# Tuning a minibinder against an Rrf2 family regulator

The target is an Rrf2 family transcriptional regulator from Lachnospiraceae.

Target sequence: MITNETDYAIRIIRALEDGQVHSVKVLCEEENIPLKFAYKILGKLRDAGIVSSTSGVHGGSRLIGDLRQFTLLDLMGILENRSELRKCLTPGYRCDWKDKKNCSCQVQEGLLKIQKKIDRELSRYTIYDLLHGNPDLKE

Starting binder sequence: GNYYDDISKDFAIRALKVLYKHDKNDVEVVPLDNYFVVFAYAADKDKKLKALRKAGLSEEEVEKVRKQFEEDGYFWYQLTEEELEEVLQ

The predicted pose of the binder on its target:
């Protein structure tokens, strides 16, 4: 559920939290993140408007997004990491057995209820809350 | 160490053109604000190294690519949009 990519992304965001430009190479060395994974994550964060990453003498990456405005679930979505307990819970999934039998899967229905609870919990915490230990008091 | 610092832009573009033509599905492009980071992975590295030689890269240049494949699993470089278009043509 929480992947190495999500963990690396949280480390990157923490390192950029001061809003200053950081060399990607230096950040990777200090945070022990493989350079390839860092650039892939930065690309996804840049596409989502969370970071800016430029080349040049004064180039590097910096945080431009507001960490109080997106949640752990949002971050997982930006990284295209799945929160689903099983593949069959993915939107648009077609179960060959179910389609062939033209019936519902009772296990799938139960897992959907659990999945909704998981997604609700992942949505309760902003990235700011995770970094600073101040969980948002939501239902 | 990090021997990526010893790679000239002309060499990187020539190498990436060959690697992309050899297996475009084993090349990944990460767009950033004003540049692109290109990763050419090491699948079938012996064939890729042969393709580099056939395309006229020197044995020294091919050895630099071979070392990166072994150490990192890929050859990579940062490119402008124009340089990327040259690689992908």
């Amino acid at each position: 559920m929480i992947t190495n990519e999500t963990d690396y992304a949280i480390r990157i965001i923490r390192a950029l939290e001061d809003g200053q430009v950081h060399s990607v190479k230096v950040l990777c060395e200090e945070e022990n993140i493989p350079l390839k994974f860092a650039y892939k994550i930065l690309g996804k964060l840049r596409d989502a408007g969370i970071v800016s990453s430029t080349s040049g003498v004064h180039g590097g990456s910096r945080l431009i997004g507001d960490l109080r405005q997106f949640t752990l679930l949002d971050l997982m979505g930006i990284l295209e990491n799945r929160s689903e307990l099983r593949k069959c819970l993915t939107p648009g999934y077609r179960c060959d057995w179910k389609d062939k039998k033209n019936c519902s899967c009772q296990v799938q229905e139960g897992l959907l209820k659990i999945q909704k609870k998981i997604d609700r919990e992942l949505s309760r915490y902003t990235i700011y809350d995770l970094l600073h230990g101040n969980p948002d008091l939501k239902e | 160490g990090n021997y990526y610092d010893d790679i000239s832009k002309d060499f990187a573009i020539r190498a990436l053109k060959v690697l992309y033509k050899h297996d475009k599905n084993d090349v990944e492009v990460v767009p950033l604000d004003n540049y692109f980071v290109v990763f050419a992975y090491a699948a079938d590295k012996d064939k890729k190294l042969k393709a580099l030689r056939k395309a006229g890269l020197s044995e020294e240049e091919v050895e630099k690519v071979r070392k990166q494949f072994e150490e990192d699993g890929y050859f990579w470089y940062q490119l402008t949009e124009e340089e990327l278009e040259e690689v992908l043509q």

All structures and outcomes here are computed predictions, and none has been tested by experiment.

## 1. Binder positions 28 and 33

Changing glutamate 28 to lysine and aspartate 33 to asparagine gives a mutant predicted to rank below the starting binder, which remains the working design. Originally, strand residue Glu28 forms a salt bridge with target Lys40, and loop residue Asp33 forms one with target Arg46. The mutant cannot be placed reliably. Both negative charges are gone and Lys28 may repel the target's lysine, but the replacements cannot be judged separately.

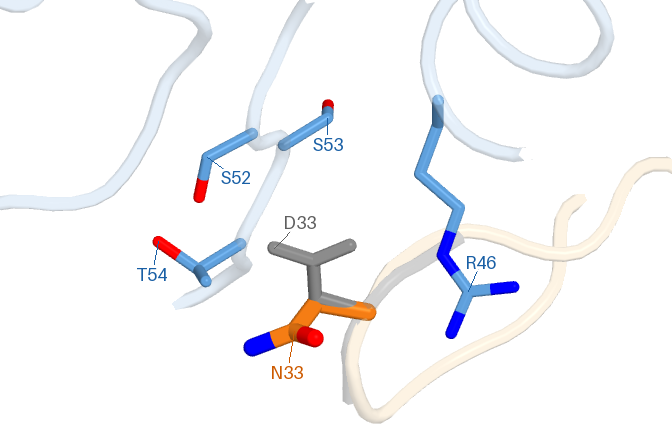
Aspartate 33 to asparagine, overlaid on the earlier pose near target Arg46, Ser52, Ser53 and Thr54, with the old side chain gray, the new one orange and target residues blue. In every panel, a dashed line is a polar contact in that particular model; a bond that most other predictions lack is treated as absent in the text.

## 2. Binder position 35

The tyrosine 35 to lysine mutant is predicted to be a far weaker binder than the working design and is dropped. In its loop, Tyr35 hydrogen-bonds to target Ser53 and lies against Thr54 and Ser55. With lysine, no dependable arrangement emerges. A flexible, charged chain is probably a poor substitute for a flat ring on this surface.

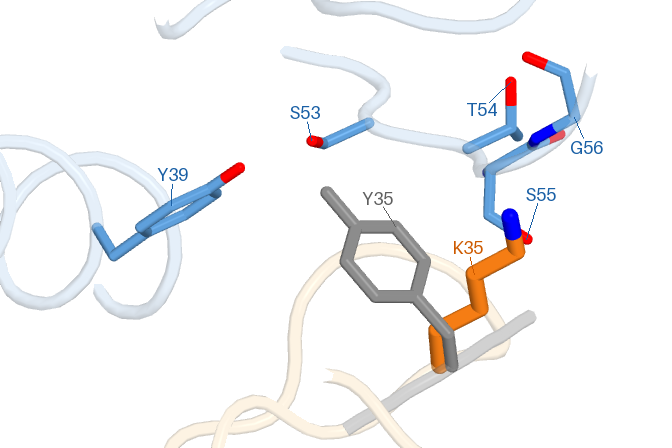
Tyrosine 35 to lysine, overlaid on the earlier pose beside target Tyr39 and Ser53 through Gly56.

## 3. Binder position 78

The short version for glutamine 78 to glutamate: likely no change in predicted binding, so the working design stands. Both side chains can accept a hydrogen bond, and both make one from this strand to target Tyr39. Binder Tyr3 also gains contact with target Lys25, without evident benefit.

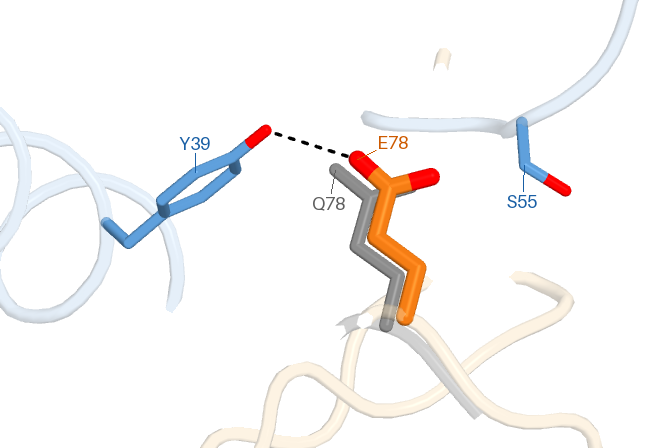
Glutamine 78 to glutamate, with target Tyr39 and Ser55.

## 4. Binder position 32

The predicted binding call for leucine 32 to valine is a large loss, and leucine stays. From its loop, Leu32 nestles against target Tyr39, Leu42 and Ser53, whereas the mutant's position on the target is uncertain. Valine is also hydrophobic, but it is shorter and branches next to the backbone, so it may not reach this patch.

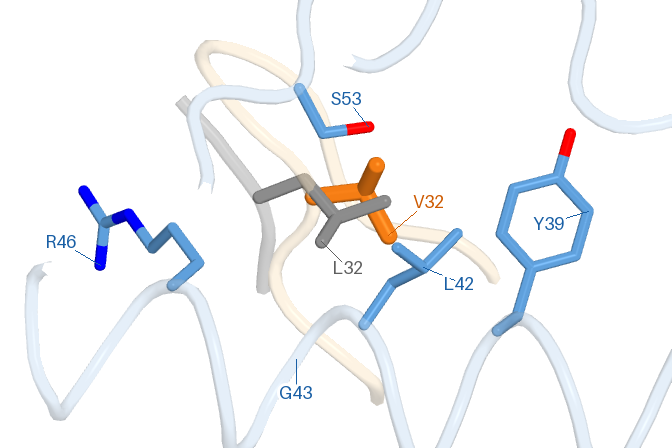
Leucine 32 to valine, overlaid on the earlier pose among target Tyr39, Leu42, Gly43, Arg46 and Ser53.

## 5. Binder positions 32, 41 and 78

With leucine 32 to glutamine, tyrosine 41 to glutamate and glutamine 78 to glutamate, the modelled interaction benefits, and this mutant becomes the working design.

Gln32 gives up leucine's contacts with target Leu42 and Ser53. It still touches target Tyr39 and hydrogen-bonds to that residue's backbone, while its own backbone bonds to target Arg46. On a binder strand, Tyr41 only leans against target Lys36, but Glu41 forms a salt bridge with it, as binder Glu28 now does too. Glu78 keeps the bond to target Tyr39 and also reaches Ser55 and the Gly56 backbone.

Charge pairing around target Lys36 is a plausible source of the gain. Glu78 alone made no difference earlier, but the credit cannot be divided.

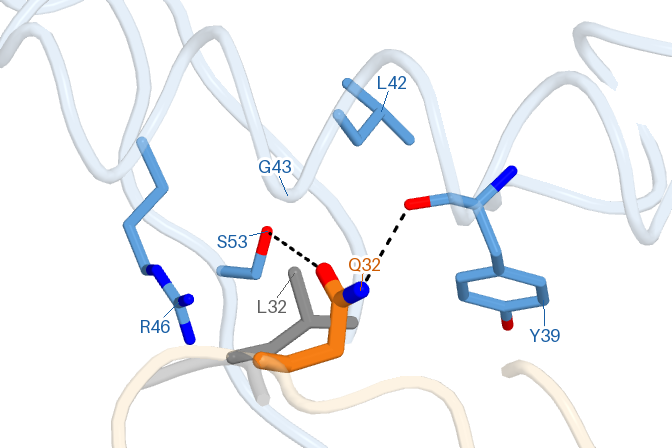
Leucine 32 to glutamine, with target Tyr39, Leu42, Gly43, Arg46 and Ser53.

## 6. Binder position 41

The sequence containing glutamate 41 to phenylalanine is predicted to bind far more loosely and is discarded. Phenylalanine cannot continue the salt bridge to target Lys36, and the complex becomes poorly defined. The starting binder accommodates tyrosine here, so bulk alone is an unlikely explanation. This design may depend on a polar partner for the lysine.

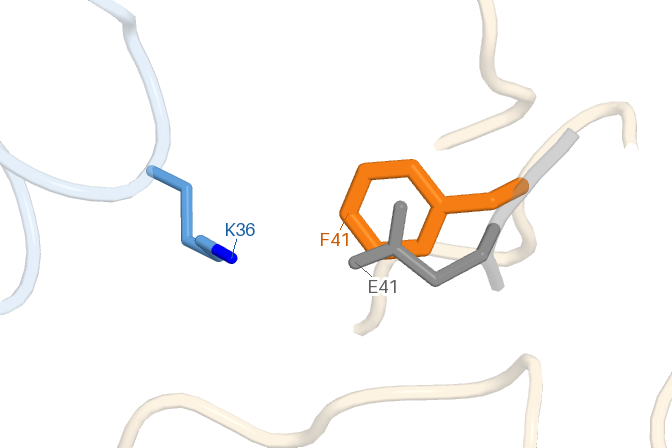
Glutamate 41 to phenylalanine, with target Lys36.

## 7. Binder position 35

The prediction for tyrosine 35 to serine places it below the working design, so tyrosine stays. Its ring covers target Ser53, Thr54 and Ser55, while serine makes no lasting contact. Binder Gln32 and Glu78 also lose their hydrogen bonds to target Tyr39, and Gln32 its bond to Arg46. Serine retains a hydroxyl, suggesting that the ring is what steadies this region.

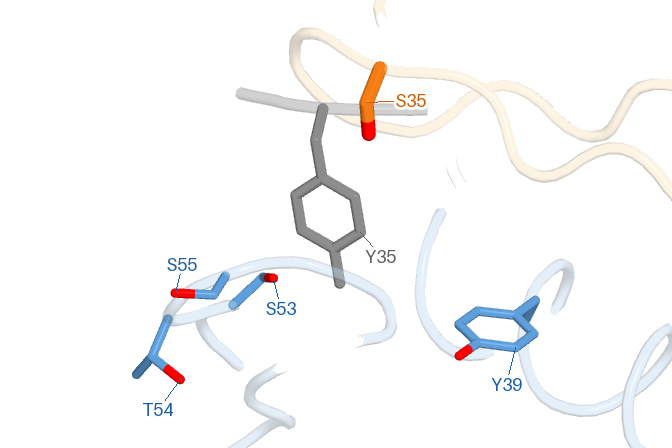
Tyrosine 35 to serine, with target Tyr39, Ser53, Thr54 and Ser55.

## 8. Binder positions 28, 37 and 41

A mutant combining glutamate 28 to glutamine, valine 37 to glutamine and glutamate 41 to threonine is predicted to be much the weaker binder and is set aside. It finds no convincing fit. The replacements remove both acids that pair with target Lys36, one of which also serves Lys40, and make a hydrophobic strand contact with target Tyr39 polar. Any of these could be costly.

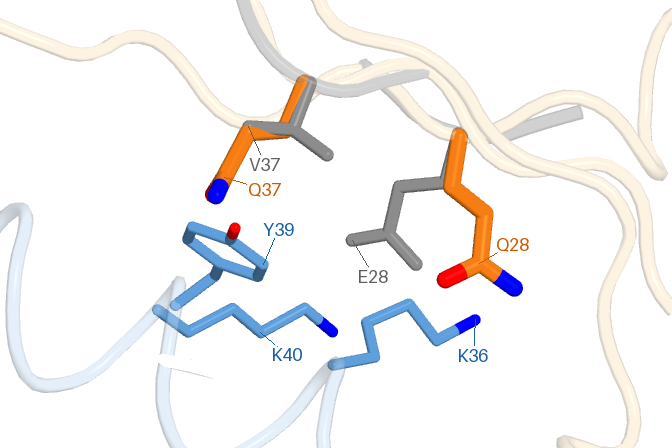
Glutamate 28 to glutamine and valine 37 to glutamine, overlaid on the earlier pose near target Lys36, Tyr39 and Lys40.

## 9. Binder position 33

For aspartate 33 to glycine, the forecast is better binding, and the working design adopts it. Asp33 has a salt bridge to target Arg46 and a hydrogen bond to the target's Ser53 backbone, whereas Gly33 merely grazes Arg46. Elsewhere, binder Trp76 gains contact with target Lys25.

These contacts do not readily explain the gain. Glycine may let the loop relax, or spare it the cost of pulling a charged group away from water.

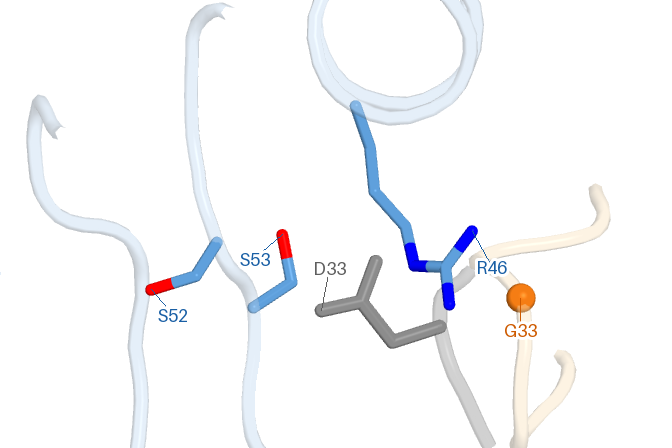
Aspartate 33 to glycine, with target Arg46, Ser52 and Ser53.

## 10. Binder position 30

The computed verdict on valine 30 to glutamine is a large loss of binding, and valine is retained. This strand residue sits against target Tyr39 and Lys40, but with glutamine the binder has no clear placement. A compact hydrophobic group probably suits the aromatic ring and the lysine's carbon chain better than a longer, polar one.

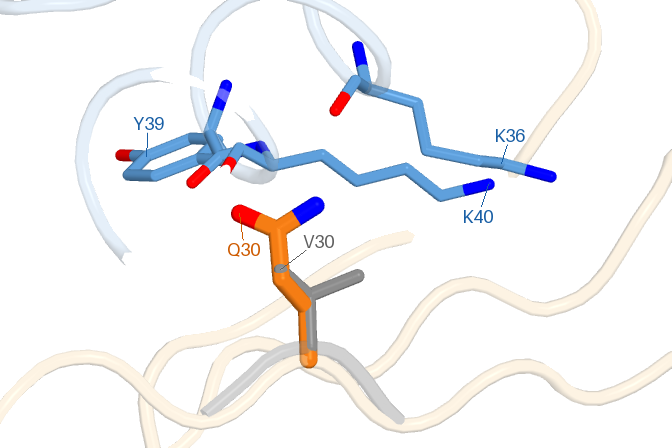
Valine 30 to glutamine, overlaid on the earlier pose beside target Lys36, Tyr39 and Lys40.

## 11. Binder positions 3, 28 and 41

With tyrosine 3 to tryptophan, glutamate 28 to histidine and glutamate 41 to glutamine, the predicted interaction suffers badly, and none is kept. How this mutant meets the target is unresolved. Loop residue Tyr3 has no stable contact to lose, whereas the glutamates supply the salt bridges to target Lys36 and Lys40. Their removal is the likelier cause, though tryptophan could contribute.

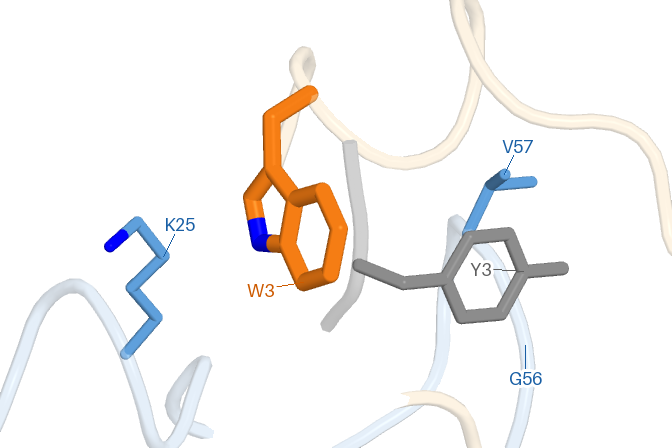
Tyrosine 3 to tryptophan, overlaid on the earlier pose near target Lys25, Gly56 and Val57.

## 12. Binder positions 2, 27 and 32

The sequence containing asparagine 2 to aspartate, valine 27 to isoleucine and glutamine 32 to methionine is expected to bind about as tightly as the working design, which stays. Position 2 loses a faint contact with target Gly56 and Val57, and neither residue at strand position 27 engages the target. Met32 trades the hydrogen bond to target Tyr39 for hydrophobic contact with Leu42, while still touching Tyr39 and bonding to Arg46. The exchange may be roughly even.

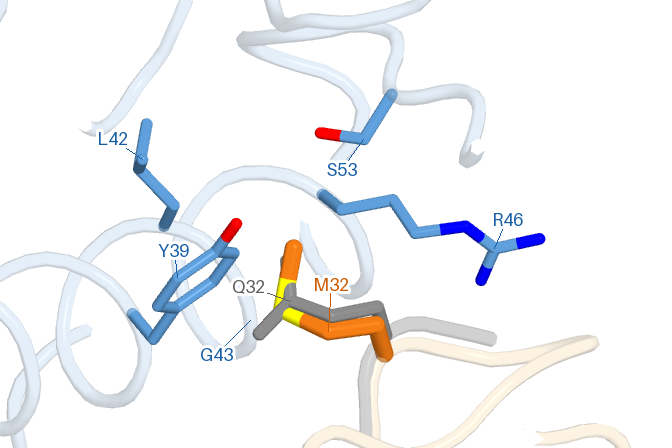
Glutamine 32 to methionine, with target Tyr39, Leu42, Gly43, Arg46 and Ser53.

## 13. Binder position 1

Modelling puts glycine 1 to histidine level with the working design, and it is not adopted. The terminal glycine only skims the target, and histidine makes no persistent contact. Binder Tyr4 shifts from target Lys25 to Gly56 and Val57, suggesting a mobile end that contributes little.

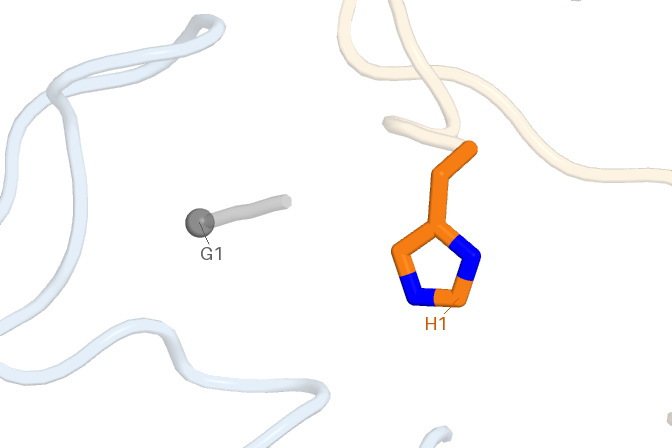
Glycine 1 to histidine, with the old binder overlaid on the new pose and no target residue near enough to draw.

## 14. Binder positions 2, 33 and 39

The mutant with asparagine 2 to glutamine, glycine 33 to serine and phenylalanine 39 to glutamine is predicted to be far weaker and is dropped. It yields no trustworthy complex. Binder Asn2 and Gly33 hardly meet the target, but strand residue Phe39 rests against target Leu35, Lys36 and Tyr39. Losing that ring is a likely cause, although serine may also restrict the loop.

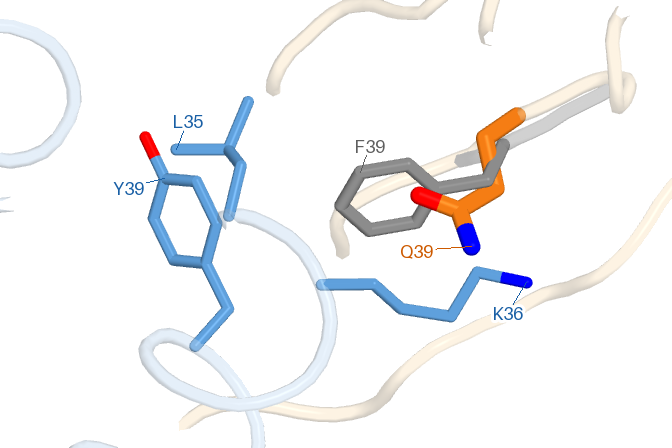
Phenylalanine 39 to glutamine, overlaid on the earlier pose beside target Leu35, Lys36 and Tyr39.

## 15. Binder positions 33 and 72

In short, glycine 33 to aspartate with aspartate 72 to leucine likely means much worse binding in the model, so neither is kept. Asp33 regains its bonds to target Arg46 and Ser53. On a binder helix, Leu72 forfeits aspartate's salt bridge to target Lys25 and offers no regular contact in return. Binder Phe39 also loses touch with target Leu35 and Tyr39. Undoing the favorable glycine replacement probably accounts for some of the decline.

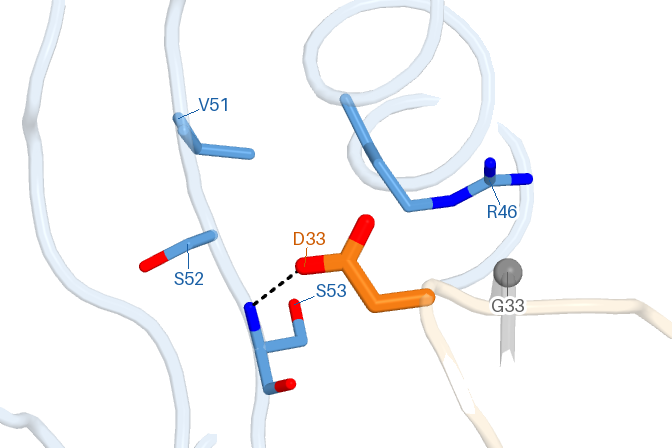
Glycine 33 to aspartate, with target Arg46, Val51, Ser52 and Ser53.

## 16. Binder positions 3, 74 and 78

The predicted call for tyrosine 3 to serine, tyrosine 74 to leucine and glutamate 78 to leucine is a heavy loss, leaving the working design unchanged. The mutant's docking is too uncertain to read. Strand residue Tyr74 normally lies against target Leu35 and Lys36 and hydrogen-bonds to the Lys36 backbone, while Glu78 bonds to target Tyr39 and Gly56. Leucine side chains cannot make such bonds, which may matter more than changing the unengaged Tyr3.

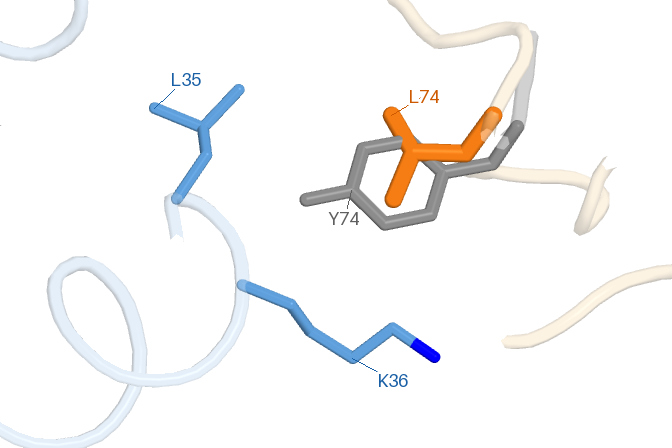
Tyrosine 74 to leucine, overlaid on the earlier pose near target Leu35 and Lys36.

## 17. Binder position 28

With glutamate 28 to isoleucine, the computed interaction suffers greatly, and glutamate stays. Glu28 bridges to target Lys36 and Lys40, which isoleucine cannot do, and no reliable binding mode remains. This lone replacement supports what the combined ones suggest: the position needs its negative charge.

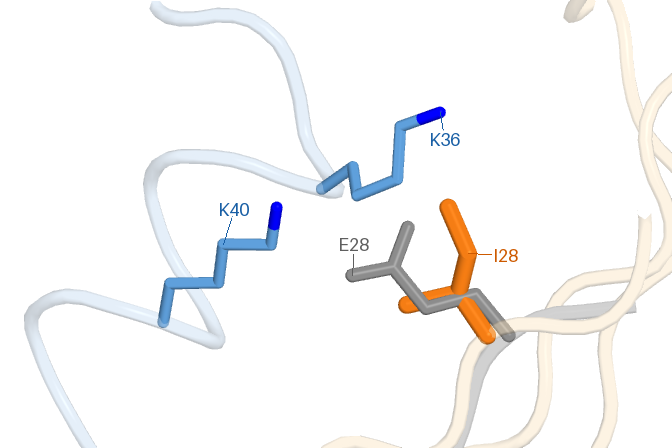
Glutamate 28 to isoleucine, with target Lys36 and Lys40.

## 18. Binder position 72

The sequence containing aspartate 72 to tyrosine is predicted to bind more tightly and becomes the working design. The salt bridge to target Lys25 gives way to a ring resting against target Leu35. The gain comes even though binder Phe39 leaves Leu35, binder Tyr4 leaves Lys25, and binder Glu71 approaches the like-charged target Glu29. Covering a hydrophobic residue may be worth more than the charge pair, and tyrosine reaches a surface that leucine here does not.

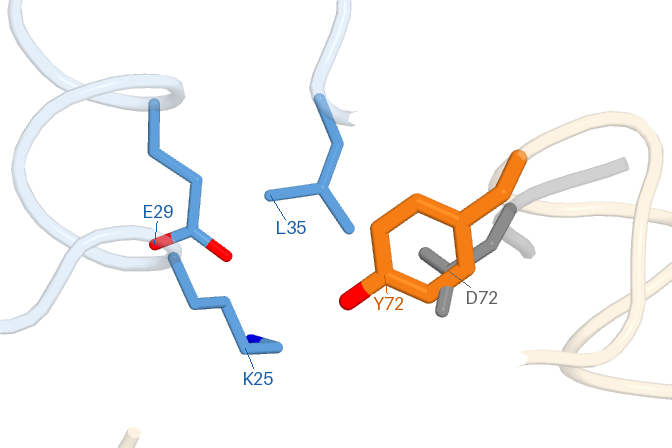
Aspartate 72 to tyrosine, with target Lys25, Glu29 and Leu35.

## 19. Binder positions 32 and 35

The prediction for glutamine 32 to methionine with tyrosine 35 to phenylalanine places the mutant above the working design, and both are kept. Met32 gives up the hydrogen bonds to target Tyr39 and Arg46 but lies against Tyr39 and Leu42. Phe35 covers target Ser53, Thr54 and Ser55 as tyrosine does, so the hydroxyl appears dispensable. Binder Tyr3 also gains contact with target Val57.

A more hydrophobic loop may fit better. Methionine was part of a neutral mutant earlier and phenylalanine is untested alone, so neither can take sole credit.

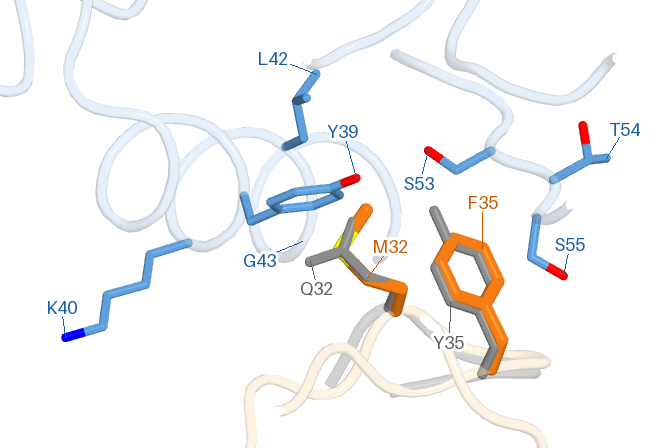
Glutamine 32 to methionine and tyrosine 35 to phenylalanine, with target Tyr39, Lys40, Leu42, Gly43 and Ser53 through Ser55.

## The resulting design

Mutant 19 is the best overall, with a confidently modelled interface and far better predicted binding than the starting binder. It carries Met32, Gly33, Phe35, Glu41, Tyr72 and Glu78.

Final binder sequence: GNYYDDISKDFAIRALKVLYKHDKNDVEVVPMGNFFVVFAEAADKDKKLKALRKAGLSEEEVEKVRKQFEEYGYFWYELTEEELEEVLQ

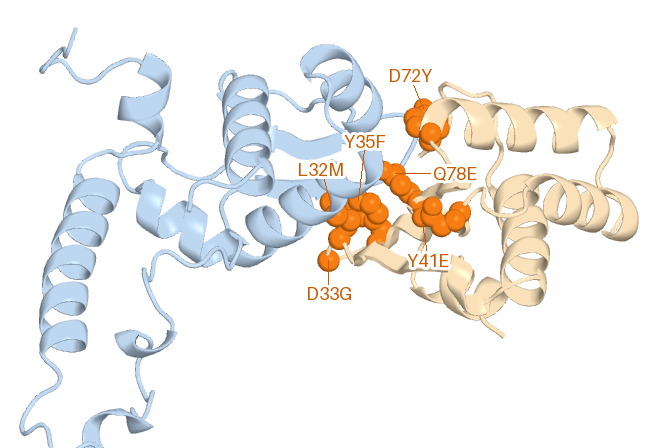
The whole final complex, with the target pale blue, the binder pale orange and the side chains that differ from the start as orange spheres.

## What the predictions favor for this target

The predictions favor a hydrophobic surface around target Leu35, Tyr39 and Leu42, supported by acids facing target Lys36 and Lys40. Binder Glu28 and Glu41 provide those charges, and every mutant that removes either fares worse.

Target Tyr39 is the hub, met by binder Val30, Met32, Val37, Phe39 and Trp76. Binder position 30 favors a compact hydrophobic residue, and position 32 needs more reach than valine offers. At binder position 78, glutamate or glutamine can hydrogen-bond to the same target tyrosine.

Aromatic rings are favored at binder position 35, over target Ser53 to Ser55, and at 72, against target Leu35. Binder Phe39 and Tyr74 look worth keeping too, though they are tested only in combinations. Glycine is preferred at binder position 33, while the first few residues seem to matter little.

Avoid neutralizing the two lysine-facing acids, making the hydrophobic contacts at binder positions 30, 37 and 39 polar, or removing the ring at 35. Judge each salt bridge separately, since those at binder positions 33 and 72 are both given up for a predicted gain.